Designing a minibinder against a mucin-binding protein

The binder covers an exposed strand edge, with its neighbouring strand and loops, on a mucin-binding protein from Bombilactobacillus mellis. This surface offers backbone groups for strand pairing, along with arginines, small polar side chains, a tyrosine and prolines.

The target sequence, possibly a single domain of the protein: MKTSETKSLIRTVNIHRPSGTIQTYRQPVVLVRTVYVNAVNGAKSYGSWSVGSWDAVPVPVITGYTASQAQVAAQQVTAQDSDQLLDIYYTKA

The starting minibinder, 90 residues long: DARIEFDSRRFNPAVFSDDPSLARMTIEEFARLALLRDPTLDIPAGHETIFTRHFTYGGRRYRISITLYNESDDDPPRLRLVSLRVERLD

Modelled complex:
């Protein structure tokens, strides 16, 4: 018997603009694997987890300020990863 | 300037029921109050982002969270209101 199992992961990117506005990108990913259930004894075995990705997030260039990170790179997401929270701040240049 | 399009059928004025001053604002005025005071604000085409800020109006403090999606590569961009939440803090 086959069924499936899912794992949800999210990267949250908070851009703290100098104005006081926070611009937030939420990047959810759902990974999936097959679960095989032995019809006789109920024992479970597992297929491989799928792989996902988080796309790059643009970081605005704001005149007179320097961002704490110039960019947020695209990243492959596997079942071994954890949720991420990135906070980007600006300082006067 | 960014062009903002709102679906008025999704806007729920009951969120403003406790504050008559906010209940008289259009959703466009509210978005401009919360978002467009920052002229460098942009949303890339095909992206959905949440903008959150605190503001004071009529002597009360509020938190606004507005989710916008840019439908286009156009200039000005074509923005769709996905959701709006206003919460009185005091």
């Amino acid at each position: 018997m086959k069924t499936s199992e899912t794992k949800s992961l999210i990267r949250t990117v908070n851009i703290h603009r100098p104005s006081g506005t926070i611009q937030t990108y939420r990047q959810p990913v759902v990974l999936v694997r097959t679960v095989y259930v032995n019809a006789v004894n109920g024992a479970k075995s597992y297929g491989s987890w799928s792989v996902g990705s988080w796309d790059a997030v643009p970081v605005p260039v704001i005149t007179g300020y320097t961002a704490s990170q110039a960019q947020v790179a695209a990243q492959q997401v596997t079942a071994q990863d954890s949720d991420q929270l990135l906070d980007i701040y600006y300082t006067k240049a | 300037d960014a062009r903002i399009e709102f679906d008025s059928r999704r806007f729920n004025p009951a969120v403003f029921s406790d504050d008559p001053s906010l209940a008289r604002m259009t959703i466009e005025e509210f978005a401009r109050l919360a978002l467009l005071r920052d002229p460098t604000l942009d949303i890339p085409a095909g992206h959905e982002t949440i903008f959150t800020r605190h503001f004071t109006y009529g002597g009360r403090r509020y938190r606004i969270s507005i989710t916008l999606y840019n439908e286009s590569d156009d200039d000005p961009p074509r923005l769709r209101l996905v959701s709006l939440r206003v919460e009185r803090l005091d």

All structures and changes in binding described here are computed, not measured.

Initially, the binder's first strand pairs with the target, Ile50 and Thr52 making backbone hydrogen bonds to target Thr24 and Ile22. The preceding binder loop reaches target Arg17 and Pro58. Each candidate is made from the best design so far, the incumbent. Mutations are always in the binder, and target residues are marked as such.

The first candidate has tyrosine in place of Asp38 and proline in place of Phe51. The loop aspartate forms a salt bridge with target Arg17 and a hydrogen bond with target Ser19, while the strand phenylalanine rests against target Thr21 and Gln23. The pair yields a binder predicted to grip far less firmly than the incumbent. No reliable bound arrangement emerges. Either mutation could be responsible, since tyrosine removes a complementary charge and proline fits poorly in a strand.

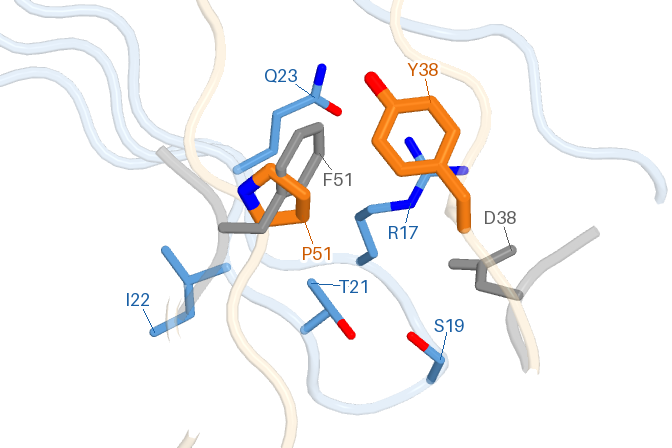
Tyrosine at 38 and proline at 51 are overlaid on the earlier pose near target Arg17, Ser19, Thr21 and Gln23, with old side chains gray, new ones orange and target residues blue. These views use one predicted model apiece and draw its polar contacts as dashes; only those that persist from model to model count as bonds in the text.

Consider arginine in place of Pro44, which lies against target Pro58, and valine in place of Thr52, which pairs with target Ile22. Predicted affinity is greatly lowered, and the binder cannot be placed with confidence. Valine generally suits strands, so suspicion falls on losing the loop's rigid proline, though the effects are not separated.

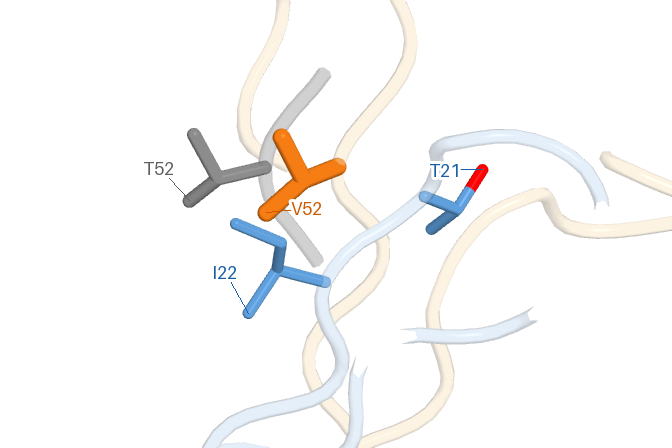
Valine at 52 is overlaid on the earlier pose beside target Thr21 and Ile22.

Next come isoleucine in place of Asp38, asparagine in place of Asp42 and methionine in place of Phe51. Asp38 and Phe51 have the contacts already described, and the loop backbone at Asp42 bonds to target Gln23. The modelled association seems to deteriorate sharply, leaving no dependable pose. Losing the charge opposite target Arg17 is again a plausible cause.

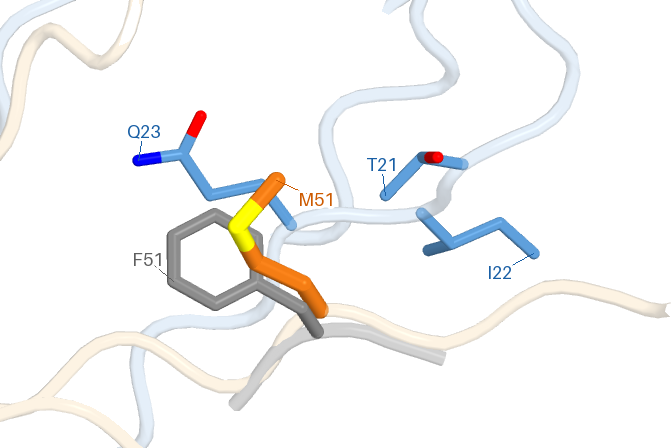
Methionine at 51 is overlaid on the earlier pose near target Thr21, Ile22 and Gln23.

Tyrosine in place of Leu41 and phenylalanine in place of Glu48 alter loop and strand residues that only graze target Arg17 and Tyr25, respectively. The affinity prediction is a decline from the incumbent. The binder sits differently, with Tyr41 making no lasting contact and Phe48 brushing target Ile22 and Thr24. The added rings apparently find little to pack against.

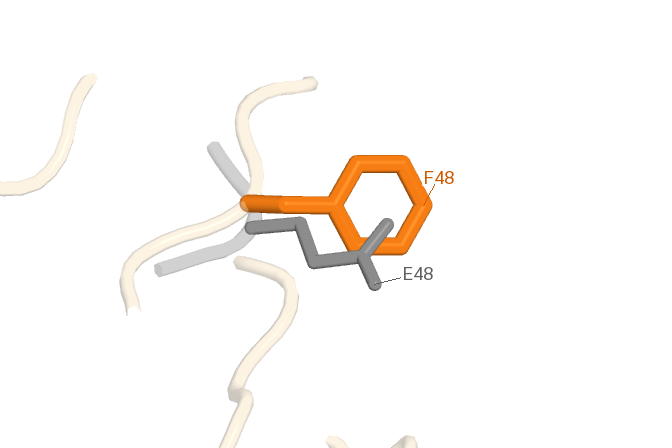
Phenylalanine at 48 is shown with the old binder overlaid on the new pose.

Another candidate has glutamate in place of Asp42, glycine in place of Ile50 and lysine in place of Arg53. Asp42 bonds to target Gln23, Ile50 pairs with target Thr24 and leans on target Arg26, and Arg53 skims target Gly20 and Thr21. The computed interaction loses much of its strength, and the pose is uncertain. Glycine may loosen the paired strand while also removing side-chain packing.

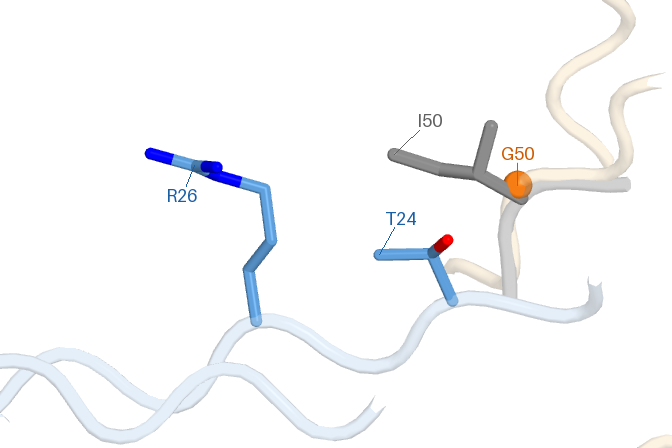
Glycine at 50 is shown with target Thr24 and Arg26.

Serine in place of Thr26 and valine in place of Ile43 shorten two loop residues that have no persistent target contact. This yields a binder expected to grip more firmly, and it becomes the incumbent. Neither new residue steadily touches the target, so the contacts do not explain the gain.

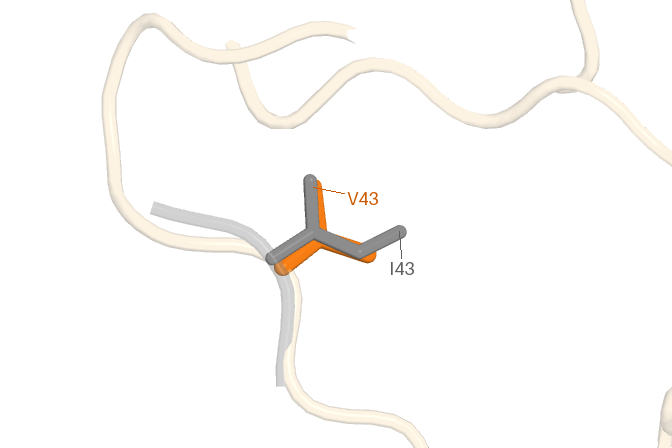
Valine is shown in place of Ile43.

Consider leucine in place of Phe51, which lies on target Thr21 and Gln23, and arginine in place of Tyr69, a second-strand residue without steady contact. Predicted affinity is raised, and both mutations are carried forward. Leu51 keeps the same partners, while Arg69 finds none. Elsewhere, Leu35 now meets target Thr21, the Asp42 backbone bond moves from target Gln23 to Tyr25, and His47 trades packing against target Tyr25 for a hydrogen bond to target Asp55. The smaller leucine may let the interface settle differently, although Arg69 could contribute indirectly.

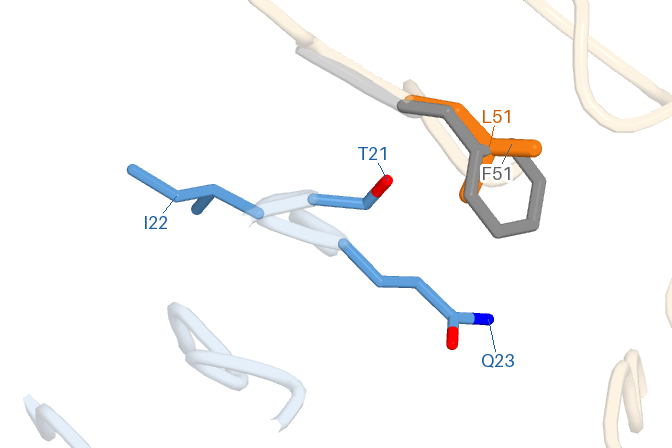
Leucine at 51 is shown with target Thr21, Ile22 and Gln23.

Proline in place of Asp38 and isoleucine in place of Thr40 change two loop partners of target Arg17, held by a salt bridge and by hydrogen bonds, respectively. With these mutations, the modelled association seems to deteriorate severely. No trustworthy pose remains, probably because nonpolar side chains cannot satisfy the arginine's charged group.

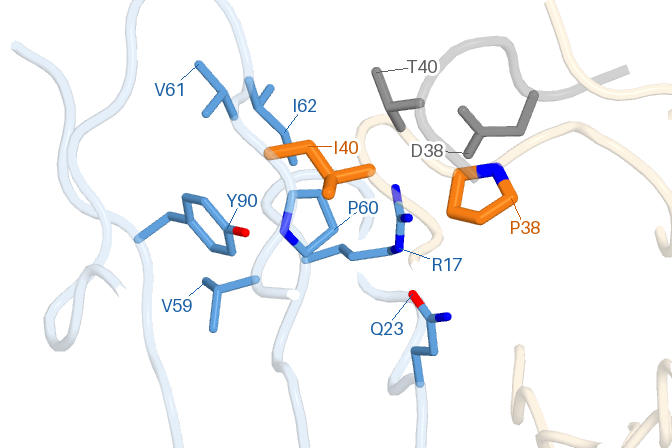
Proline at 38 and isoleucine at 40 are overlaid on the earlier pose near target Arg17, Gln23, Pro60 and Ile62.

The next candidate has aspartate in place of Arg24, a first-helix residue with no steady contact, and phenylalanine in place of Leu51, which touches target Thr21 and Gln23. Its predicted interaction loses a great deal of strength against the incumbent. The binder shifts, bringing Phe51 against target Arg26, while Asp24 stays out of contact. Since phenylalanine was compatible with the starting pose, the charge reversal may share responsibility.

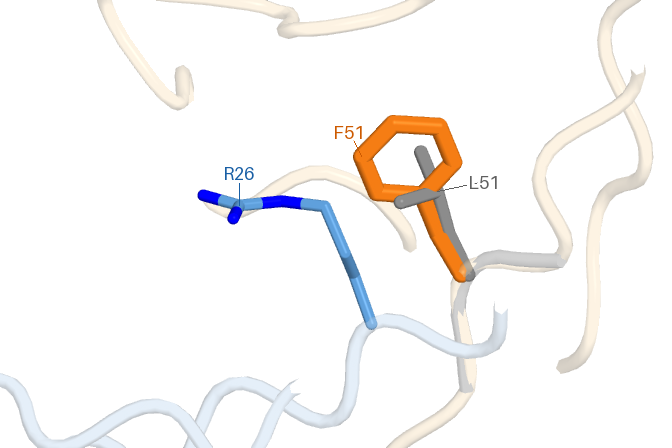
Phenylalanine at 51 is shown by target Arg26, with the old binder overlaid on the new pose.

Aspartate in place of Glu5 changes a loop residue without a target partner, and lysine in place of Arg53 changes one that grazes target Thr21. The resulting binder is predicted to grip about as firmly, so the incumbent stays. Both positions behave as before, consistent with substitutions that preserve charge.

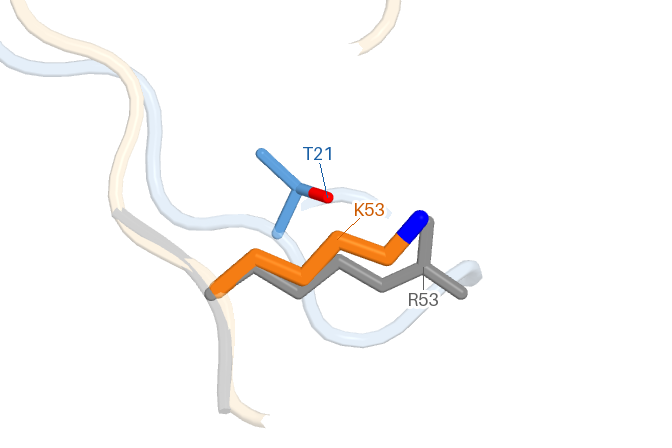
Lysine at 53 is shown with target Thr21.

Consider histidine in place of Leu35, which reaches target Thr21 from the second helix, and aspartate in place of Thr40, which bonds to target Arg17 through backbone and side chain. Computed affinity is neither appreciably raised nor lowered, and the incumbent remains. His35 only brushes target Thr21, and Asp40 keeps just the backbone bond. The lost contacts may be dispensable, or the added negative charge may compensate.

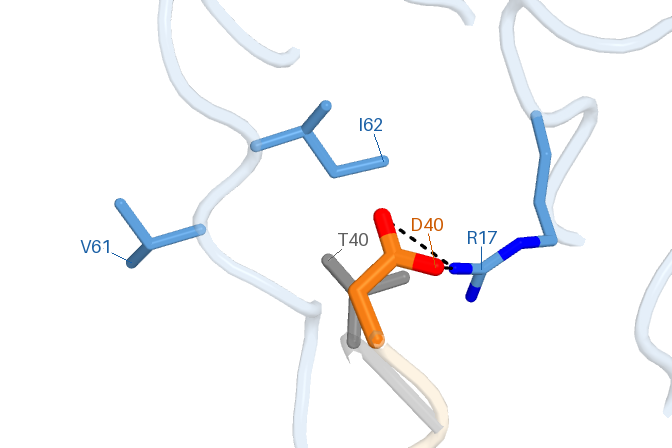
Aspartate at 40 is shown with target Arg17, Val61 and Ile62.

Now take arginine in place of Pro44, currently against target Tyr25 and Pro58, and aspartate in place of Ile50, the backbone partner of target Thr24. The modelled association seems to deteriorate greatly, with no convincing placement. Aspartate is a poor strand former, and arginine probably cannot reproduce proline's compact fit against the two rings.

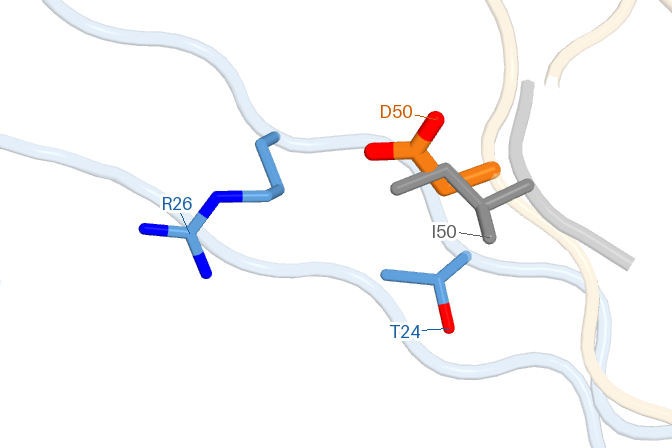
Aspartate at 50 is overlaid on the earlier pose near target Thr24 and Arg26.

Another candidate combines valine in place of Ala34, aspartate in place of Thr40 and glycine in place of Ser72. Thr40 bonds to target Arg17, whereas helical Ala34 and loop residue Ser72 lack steady contacts. The affinity prediction is an improvement, making this the incumbent. Val34 and Gly72 gain no partners, and Asp40 merely skims target Arg17 and Pro60. Asp38, however, now nestles against target Arg17 and hydrogen bonds to target Ser19 and Thr21, while Leu35 leaves target Thr21 and Asp42 loses its bond to target Tyr25. Better seating of Asp38 may explain the gain, but no single mutation earns the credit, particularly as Asp40 also appeared in a neutral candidate.

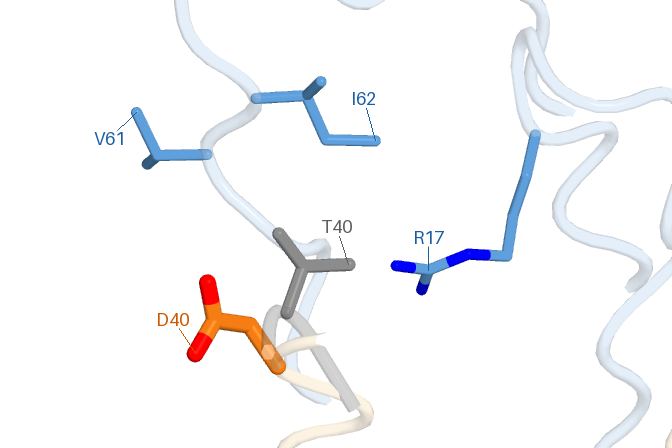
Aspartate in place of Thr40 is shown near target Arg17, Val61 and Ile62.

Next are phenylalanine in place of Leu41, alanine in place of Glu48 and valine in place of Thr49. The Leu41 backbone bonds to target Gln23, and Glu48 grazes target Tyr25. On the strand, Thr49 lies against both those target residues and hydrogen bonds to target Gln23 and the backbone of target Thr24. The predicted interaction loses much strength. Val49 retains the packing without the hydrogen bonds, Phe41 only brushes target Arg17 and Gln23, and Ala48 still grazes target Tyr25. Asp42 regains its bond to that tyrosine, but Pro44 loses its packing there, as does Arg53 on target Thr21. Valine resembles threonine without the hydroxyl, suggesting that this group matters, though the bulk of Phe41 may also interfere.

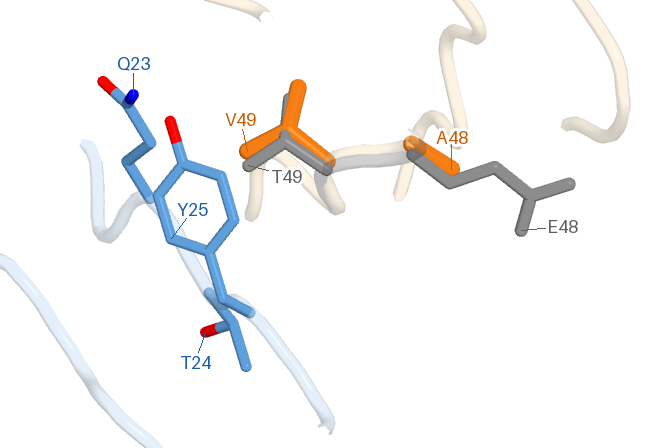
Valine at 49 and alanine at 48 are shown with target Gln23, Thr24 and Tyr25.

Serine in place of Asp42 and lysine in place of Arg53 alter a loop contact with target Pro58 and a side chain that now both rests on and hydrogen bonds to target Thr21. They yield a binder predicted to grip far less firmly, with no reliable pose. Lysine was tolerated earlier, which points toward the serine, but Arg53 has since become more involved.

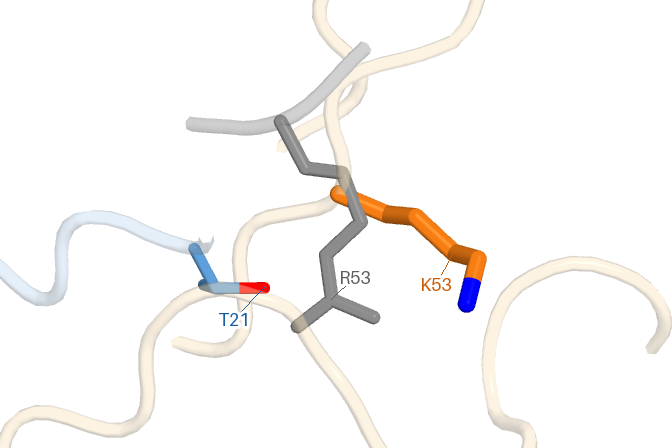
Lysine at 53 is overlaid on the earlier pose beside target Thr21.

Consider alanine in place of Ile4, lysine in place of His47 and aspartate in place of His54. Only His47, on the first strand, has a steady contact, its hydrogen bond to target Asp55. Predicted affinity is essentially unchanged, and the incumbent stays. Lys47 forms a salt bridge with that aspartate, Ala4 and Asp54 remain unengaged, and Arg53 exchanges packing on target Thr21 for a bond to the backbone of target Ser19. Either a hydrogen-bond donor or a positive charge seems to serve at position 47.

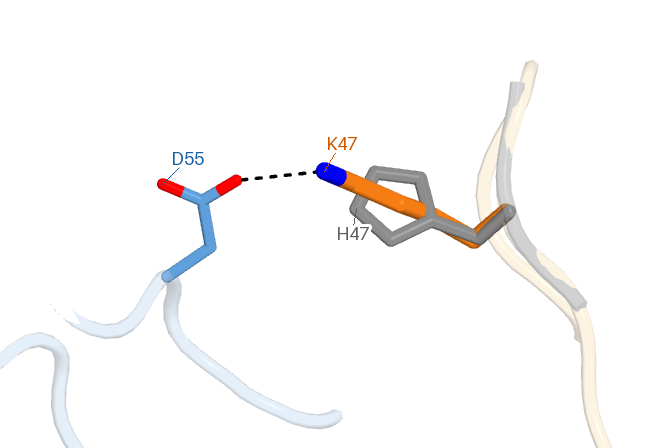
Lysine at 47 is shown with target Asp55.

Glutamate in place of Gly58 and phenylalanine in place of Leu79 change loop residues without lasting target contacts. The modelled association seems to hold, and neither mutation is kept. The new side chains find no partners. Asp40 gains a backbone bond to target Arg17 and Asp42 meets target Pro60, without evident benefit.

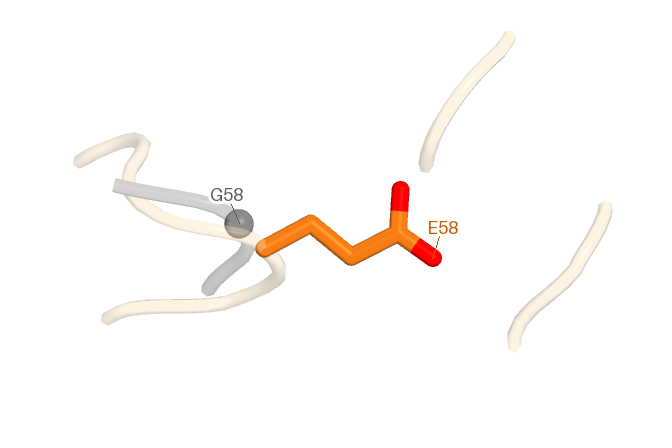
Glutamate is shown in place of Gly58.

Glutamate in place of Leu41 and alanine in place of Val43 change the loop where the leucine's backbone bonds to target Gln23 and the valine lightly touches target Gln23 and Tyr25. The affinity prediction is a steep decline, with no well-defined pose. These hydrophobic side chains may support the loop's shape even though they offer the target little directly.

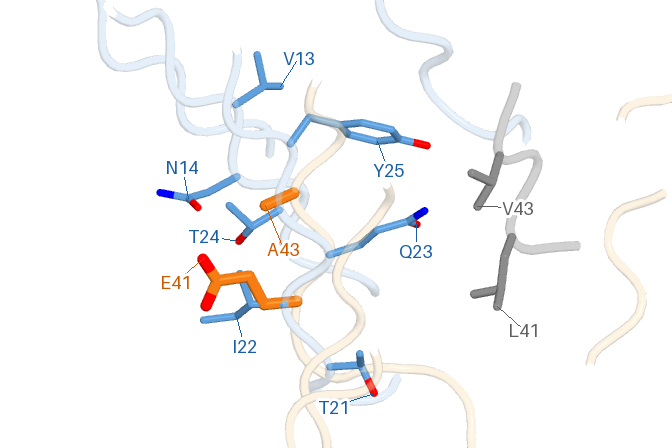
Glutamate at 41 and alanine at 43 are overlaid on the earlier pose near target Gln23, Thr24 and Tyr25.

The best design is therefore the thirteenth candidate, carrying Ser26, Val34, Asp40, Val43, Leu51, Arg69 and Gly72. It has a confidently modelled interface and is predicted to bind far better than the start.

Its sequence: DARIEFDSRRFNPAVFSDDPSLARMSIEEFARLVLLRDPDLDVPAGHETILTRHFTYGGRRYRISITLRNEGDDDPPRLRLVSLRVERLD

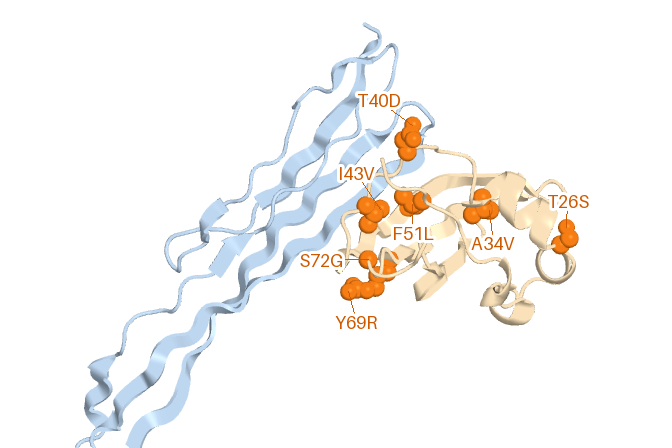
The whole final complex shows the target in pale blue and the binder in pale orange, with side chains that differ from the start as orange spheres.

The predictions favor a binder that pairs a strand with target Ile22 and Thr24 through positions 52 and 50. Along that strand, they favor threonine at 49 for hydrogen bonding, isoleucine at 50 against target Arg26, and leucine at 51 across target Thr21 and Gln23. Histidine or lysine at 47 suits target Asp55, and arginine at 53 engages target Thr21. In the preceding loop, they favor aspartate at 38 facing target Arg17, Ser19 and Thr21, aliphatic residues at 41 and 43, aspartate at 42 by target Pro58, and proline at 44 against target Tyr25 and Pro58.

Because the mutations come in groups, these preferences remain inferences. The changes to avoid appear to be removing the charge at 38 or the hydroxyl at 49, putting proline, glycine or aspartate in the middle of the paired strand, and introducing aromatic or charged side chains at 41 or arginine at 44.